The target is an antibiotic biosynthesis monooxygenase from Pseudomonadota: MKKYHFLAFACKDIISSDHCLPATLARGGPPFRGKTVTVEYIRYVLNRHSGEELVAAYRVAAENLRAAPECLAYELTRCEEDPNSYVLRIRWTSTSDHLQKFRKGPHFPPFFAAIKPFVDEIAEMRHYADTGVAWQR

The starting design is a 76-residue minibinder: QLTEEIRRIIRELFKLFERARKKGKSKKEVMKALEKFLEKNGEVLGNFPPFVTAFIKMILDYFLDSSDKKKKKKKQ

Co-folded model of the target and the binder:
């Protein structure tokens, strides 16, 4: 009994990222009424594919980011000091919107299908919250 | 950073889903195989940095949601 429930629970907890919950749970203050924009960084360190192949794949994949209203911006850049390293930067309306709307919506399957060959070349994939330290000329 | 052990586990996970699709496995059969796979790799997966968990989740979202729909357009 507990073994099957535990395995199903462990599987869902392992694959869940709900630990990025609103700050109200962390601080004990009033309920947070809104969602906070997050930036996702996905870093690739290529060892089987060329940068041209990755860029071409992302031209196709990016159509699916652009179609999703929860995606606010994206850019793919190449590291000048290490040309095999690339970073995709995506702004999402929130971590929850990324994981609960995009990942469960109609645009994720074609997005993932386009980048699937490169998935084992991802070196880091994380969400980053605004700290208030920002400026733009 | 992914280690080679984690990369191997990821490739085996892709193979699990691809074989199940080719053989026409039911959703129940796929979930059973996935449970066994996660149990077999549980200690390695349980010691992952948090971003590796999110990475596995991305793969599972793709394969589990897609098999749920069974898009008939893929057939001839």
């Amino acid at each position: 009994m507990k073994k099957y429930h535990f395995l199903a629970f462990a599987c869902k907890d392992i694959i869940s990222s709900d630990h990025c919950l609103p700050a109200t749970l962390a601080r004990g203050g009033p309920p947070f009424r809104g969602k906070t924009v997050t930036v996702e960084y996905i870093r690739y360190v290529l060892n089987r594919h060329s940068g041209e192949e990755l860029v071409a794949a992302y031209r196709v994949a990016a159509e699916n980011l652009r179609a999703a209203p929860e995606c606010l911006a994206y850019e793919l850049t190449r590291c000048e000091e290490d040309p095999n390293s690339y970073v995709l930067r995506i702004r999402w309306t929130s971590t929850s919107d990324h994981l609960q709307k995009f990942r469960k919506g109609p645009h994720f399957p074609p997005f993932f299908a386009a980048i699937k060959p490169f998935v084992d070349e991802i070196a880091e994939m994380r969400h980053y919250a605004d700290t208030g330290v920002a400026w733009q000329r | 950073q992914l280690t080679e052990e984690i990369r191997r586990i990821i490739r085996e996970l892709f193979k699990l889903f691809e074989r199940a699709r080719k053989k026409g496995k039911s959703k129940k059969e796929v979930m059973k195989a996935l449970e066994k796979f996660l149990e077999k790799n549980g200690e390695v997966l349980g010691n992952f940095p948090p971003f590796v968990t999110a990475f596995i989740k991305m793969i599972l979202d793709y394969f589990l949601d897609s098999s749920d729909k069974k898009k008939k357009k893929k057939k001839q």

The site combines hydrophobic target residues, including Ile14, Phe108, Phe112, Val119, Ile122 and Met125, with charged ones such as Arg103, Lys116 and Asp120. All structures and binding effects here are computed, not observed. Each design is made from and compared with the baseline, the best design so far. Mutated residues belong to the binder, and the residues they touch belong to the target.

In helix 3, Phe55 rests on Val119, Ile122 and Met125, while Asp65 grazes Lys104. What is your call on Phe55Trp with Asp65His: keep, cut or indifferent?

Keep; predicted binding improves, making this the baseline. Trp55 packs on Val119, Asp120 and Ile122 and hydrogen-bonds to the Val119 backbone. His65 packs on Lys104 and Pro109 and hydrogen-bonds to the backbone of Lys104 and Gly105. Either residue's new bonds could account for the gain.

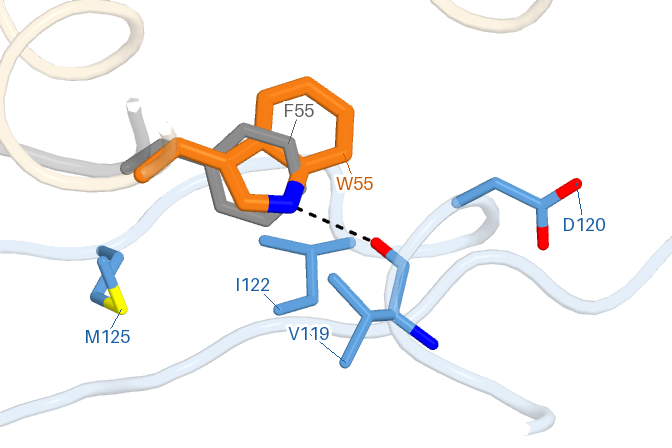
Phe55Trp near Val119, Asp120, Ile122 and Met125, with the old side chain gray, the new one orange and target residues blue. These views use one predicted model apiece and draw its polar contacts as dashes; the description keeps to bonds found in a majority of the models.

Also in helix 3, Thr53 touches Ala10 and Ile14, and Met58 lies against Arg103, Phe108, Phe112 and Met125. Does the Thr53Pro and Met58Gly variant outperform the baseline?

No, it is predicted to do far worse, and no reliable bound arrangement emerges. Glycine removes a well-packed side chain, and both proline and glycine tend to destabilize helices, so either could be responsible.

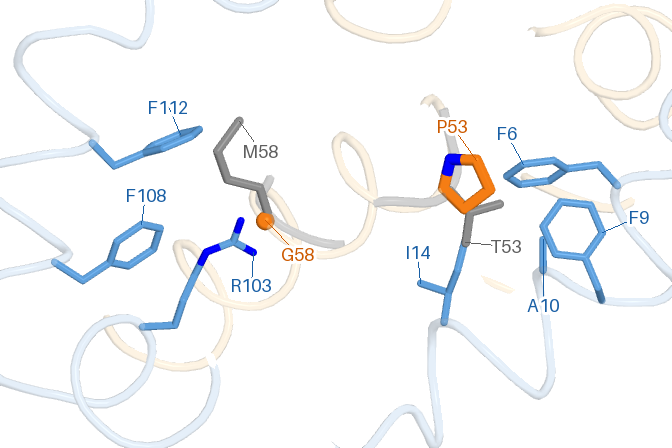
Thr53Pro and Met58Gly near Ala10, Ile14, Arg103, Phe108 and Phe112.

Gly46, in helix 2, only brushes Phe6. What does Gly46Ala do to binding?

It leaves predicted binding about the same and is not retained. Ala46 touches Lys3, while the binder's Arg11 loses packing on Asp120. One added methyl group seems to matter little here.

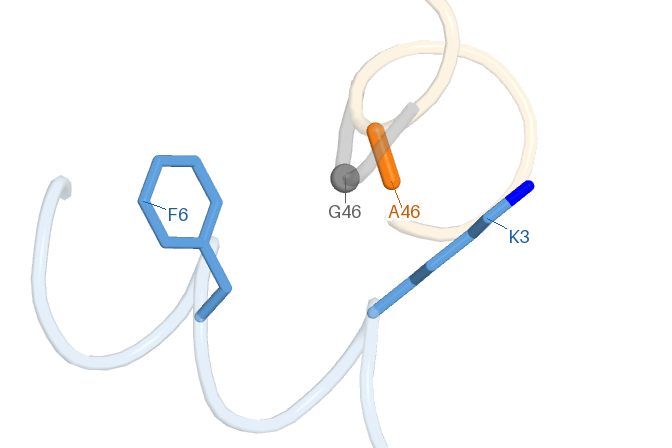
Gly46Ala near Lys3 and Phe6.

Glu43, in helix 2, has no lasting target contact; Asp61, in helix 3, forms a salt bridge with Arg103 and touches Phe108. Would you keep, cut or shrug at Glu43Tyr with Asp61Phe?

Cut; predicted binding worsens. Tyr43 finds no partner, and Phe61 packs on Ile14 and Arg103 but cannot pair charges. The binder shifts, and helix 2 gains contact with Phe6 but loses Cys11 and Ile15. The missing salt bridge is a plausible cause, though it is not tested alone.

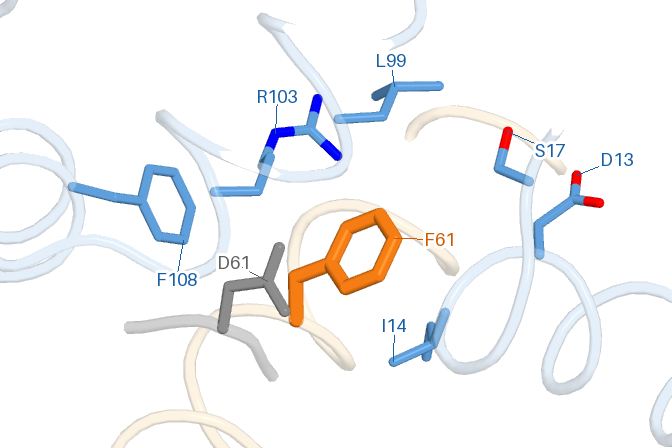
Asp61Phe near Ile14, Arg103 and Phe108.

Arg7, in helix 1, packs on Asp120 and hydrogen-bonds to its backbone. Does Arg7Lys beat the baseline?

No, they are predicted to perform alike, so arginine stays. Lys7 still packs on Asp120 without the hydrogen bond, suggesting that a long, positive side chain is enough.

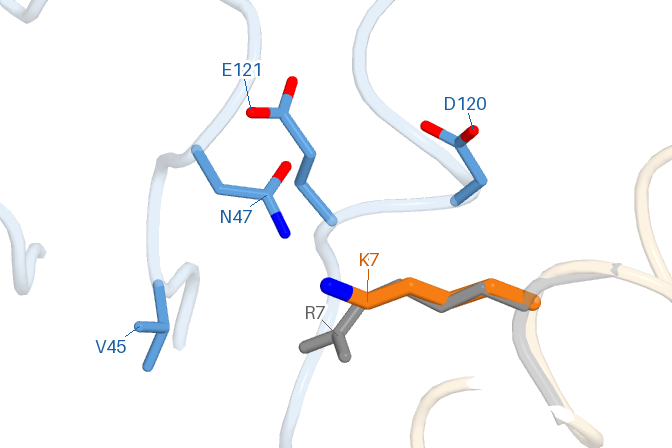
Arg7Lys near Val45, Asn47 and Asp120.

Glu39, in helix 2, has no steady partner, while Trp55 packs on Val119, Asp120 and Ile122 and bonds to the Val119 backbone. How do Glu39Lys and Trp55Val affect binding?

They enhance predicted binding, and both enter the baseline. Lys39 also lacks a steady partner. Val55 sits on Ile122 and Met125, and the binder's Phe51 and Ile59 now reach Ile122 and Phe112, respectively. A smaller hydrophobic residue may let its neighbours settle closer, although the charge reversal could also contribute.

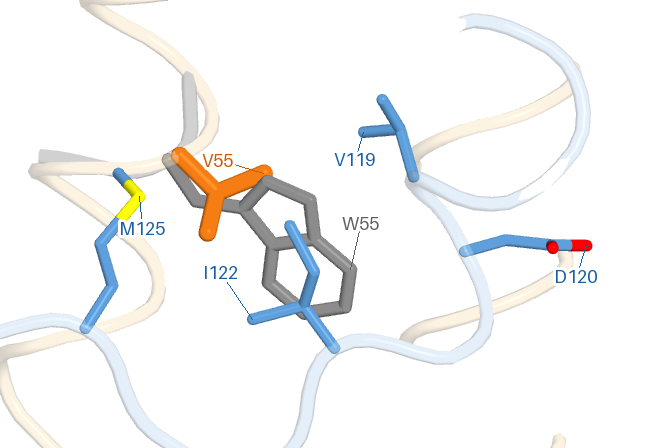
Trp55Val near Val119, Asp120, Ile122 and Met125.

Ile10, in helix 1, touches Asp120, and Val55 rests on Ile122 and Met125. Is Ile10Met with Val55Glu a keep, a cut or neither?

Cut; predicted binding is far worse. Met10 holds no steady contact, Glu55 retains only Ile122, and the binder's Ile59 loses Val119. Placing a charge on this hydrophobic patch is probably costly, but Met10 may share the blame.

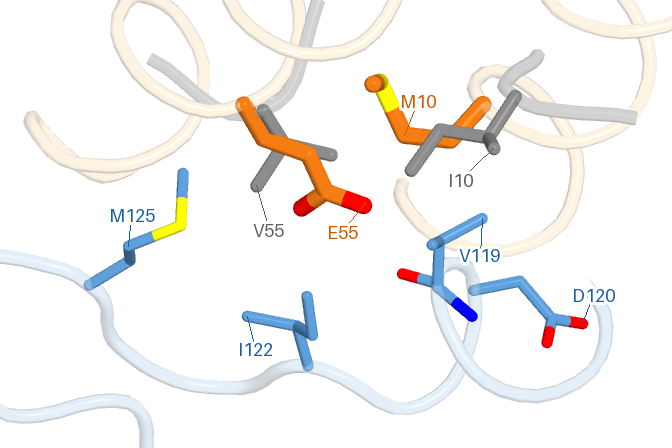
Ile10Met and Val55Glu near Val119, Asp120, Ile122 and Met125.

In helix 2, Leu34 makes no regular target contact and Leu38 packs on Cys11. Does the Leu34Glu and Leu38Asn variant bind better than the baseline?

No, it underperforms in the prediction. The binder moves, both new residues touch Phe6, and Glu34 hydrogen-bonds to its backbone. Replacing two leucines with polar residues may sacrifice the Cys11 packing or loosen the binder's own fold.

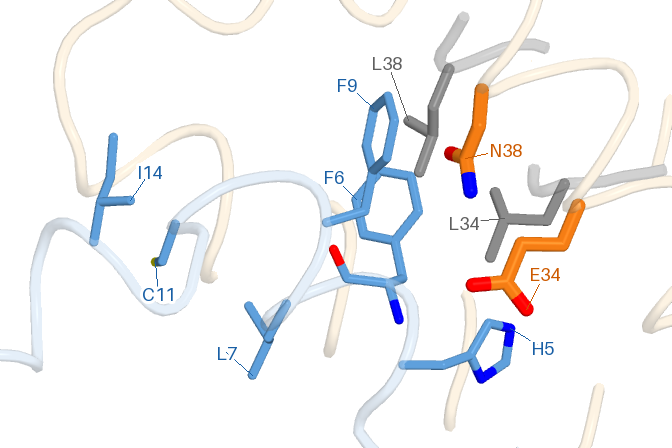
Leu34Glu and Leu38Asn near Phe6, Leu7 and Cys11.

Thr53 now only skims Phe6 and Ala10. What does Thr53Phe do to binding?

It enhances predicted binding and joins the baseline. Phe53 packs on Phe6, probably because its larger aromatic side chain offers more hydrophobic surface to that ring. As the only mutation, it earns the credit.

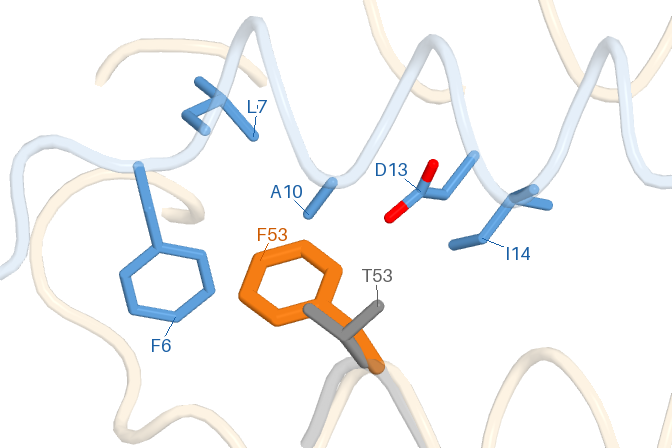
Thr53Phe near Phe6, Ala10 and Ile14.

Phe48, in the loop before helix 3, has no steady hold on the target. What is your call on Phe48Ile?

Cut; predicted binding worsens. Ile48 makes no steady contact either, so the interface offers no explanation. The ring may support the binder's own structure.

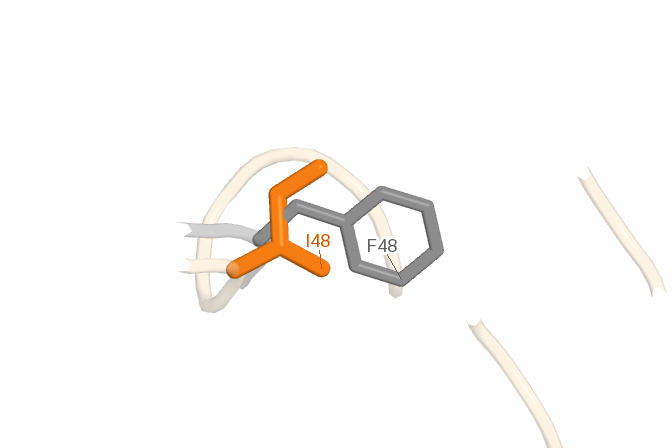
Phe48Ile, with no target residue close enough to draw.

Arg7 now hydrogen-bonds to the Val45 backbone and packs on Asn47 and Asp120, while Phe53 lies on Phe6. Does Arg7Lys with Phe53Asp outperform the baseline?

No, it is predicted to underperform. Lys7 hydrogen-bonds to Asn47 and still touches Asp120, and Asp53 stays against Phe6. Since Arg7Lys alone was neutral earlier, the likelier cause is a carboxylate replacing a ring beside an aromatic partner.

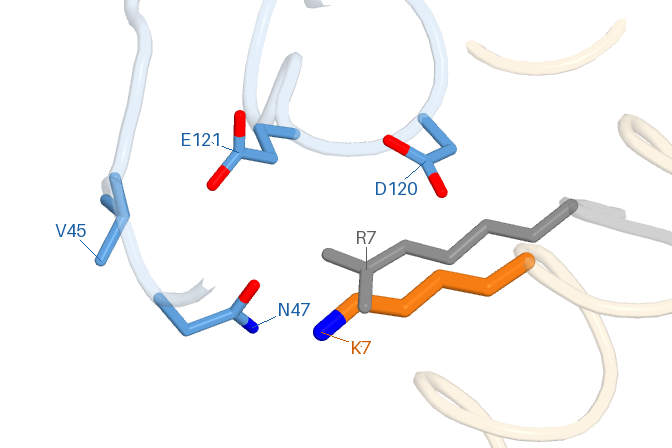
Arg7Lys near Val45, Asn47 and Asp120.

Leu64, in helix 3, has no persistent target contact. How does Leu64Met affect binding?

It leaves predicted binding essentially unchanged, and leucine stays. Met64 also finds no partner, as might be expected of a conservative swap outside the contact surface.

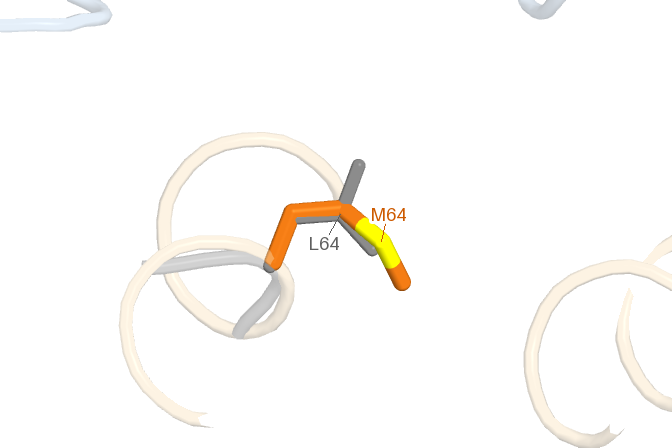
Leu64Met, with no target residue near enough to show.

Arg7 contacts Val45, Asn47 and Asp120, and Ala54, in helix 3, grazes Met125. Keep, cut or indifferent on Arg7Lys with Ala54Ser?

Indifferent; predicted binding is flat, so the baseline stands. Lys7 again bonds to Asn47 and packs on Asp120, while Ser54 merely brushes Met125. This strengthens the inference that Phe53Asp caused the earlier loss.

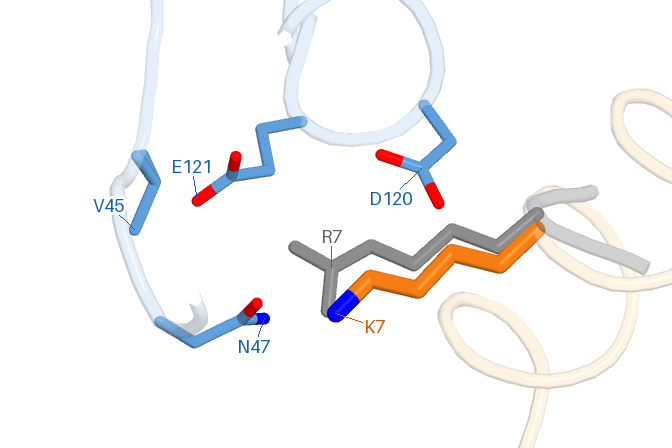
Arg7Lys beside Val45, Asn47, Asp120 and Glu121.

Pro49, in the loop just before helix 3, has no steady target partner. Does Pro49Leu outdo the baseline?

No, its predicted binding is weaker. Leu49 gains no contact, and the binder's Phe51 loses Ile122, though its Glu4 gains a hydrogen bond to Asn47. Proline's rigidity may help position the start of the helix.

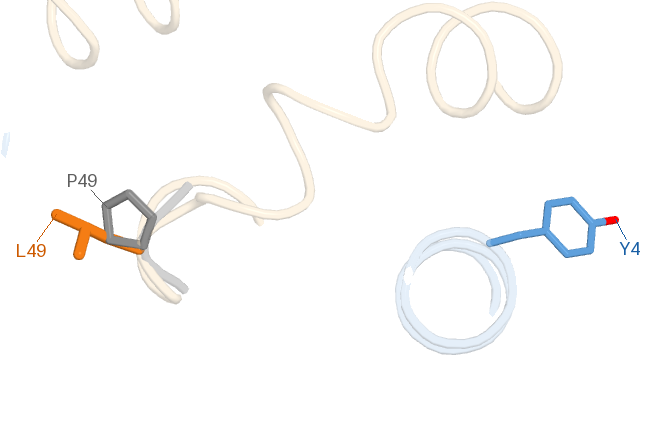
Pro49Leu near the target's Tyr4.

The binder's Asn47, ending helix 2, grazes Lys3, and its Pro50, starting helix 3, grazes Arg126. What do Asn47Lys and Pro50Glu do to binding?

They leave predicted binding about level and are not carried forward. Neither new residue holds a contact, so the original light touches probably contribute little.

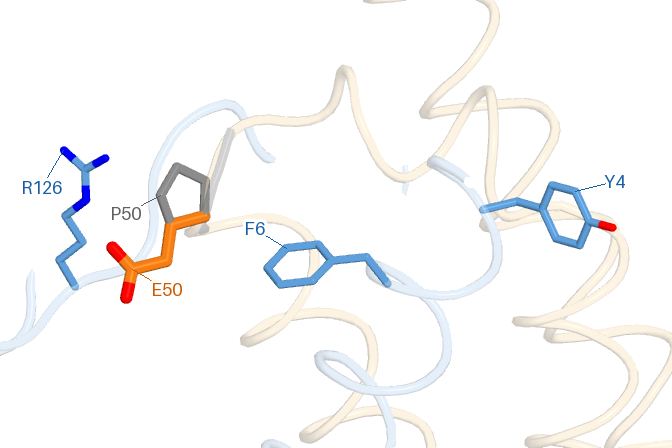
Pro50Glu near Tyr4, Phe6 and Arg126.

In helix 1, Arg7 contacts the target's Val45, Asn47 and Asp120, while Arg11 forms a salt bridge with Asp120 but lies near the like-charged Arg48. Would you keep, cut or shrug at Arg7Asn with Arg11Tyr?

Cut; predicted binding worsens. Asn7 barely reaches Arg48 and Asp120, and Tyr11 has no steady contact. Losing both positive residues near Asp120 probably outweighs any relief of repulsion, though their separate effects are unknown.

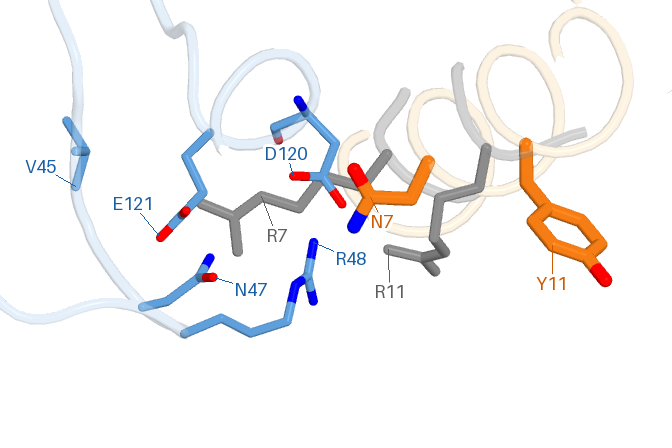
Arg7Asn and Arg11Tyr near Val45, Asn47, Arg48 and Asp120.

The best design overall carries Glu39Lys, Thr53Phe, Phe55Val and Asp65His, and is predicted to bind far better than the start, with a confidently modelled interface: QLTEEIRRIIRELFKLFERARKKGKSKKEVMKALEKFLKKNGEVLGNFPPFVFAVIKMILDYFLHSSDKKKKKKKQ

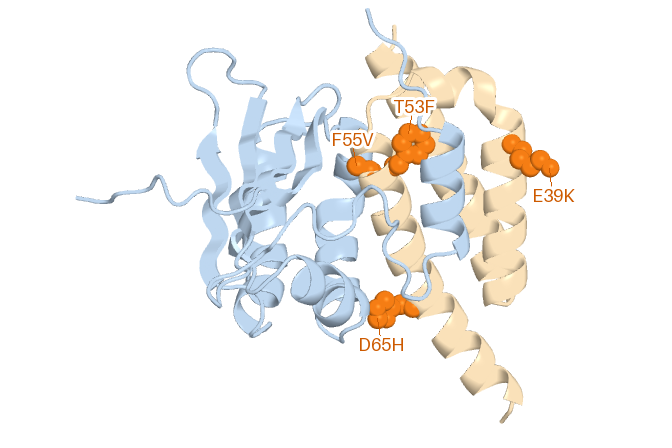
The final complex, with the target pale blue, the binder pale orange and side chains that differ from the start as orange spheres.

For this target, the predictions favor a hydrophobic face on helix 3. An aromatic residue at binder position 53 against Phe6 has the most direct support. A compact hydrophobic residue at 55 suits Ile122 and Met125, while the binder's Phe14, Phe51, Met58, Ile59 and Tyr62 cover the patch formed by Phe108, Phe112, Val119, Ile122 and Met125. The binder's Leu38 adds packing on Cys11, and its His65 on Lys104 and Pro109.

Around that core, the predictions favor complementary charges: arginine or lysine at 7 and arginine at 11 near Asp120, with Asp61 facing Arg103. They argue against acidic residues at 53 or 55, helix breakers within helix 3, and polar replacements for the leucines at 34 and 38, although these warnings come from paired mutations. They also favor keeping the binder's Phe48 and Pro49, which matter despite making no steady contact with the target.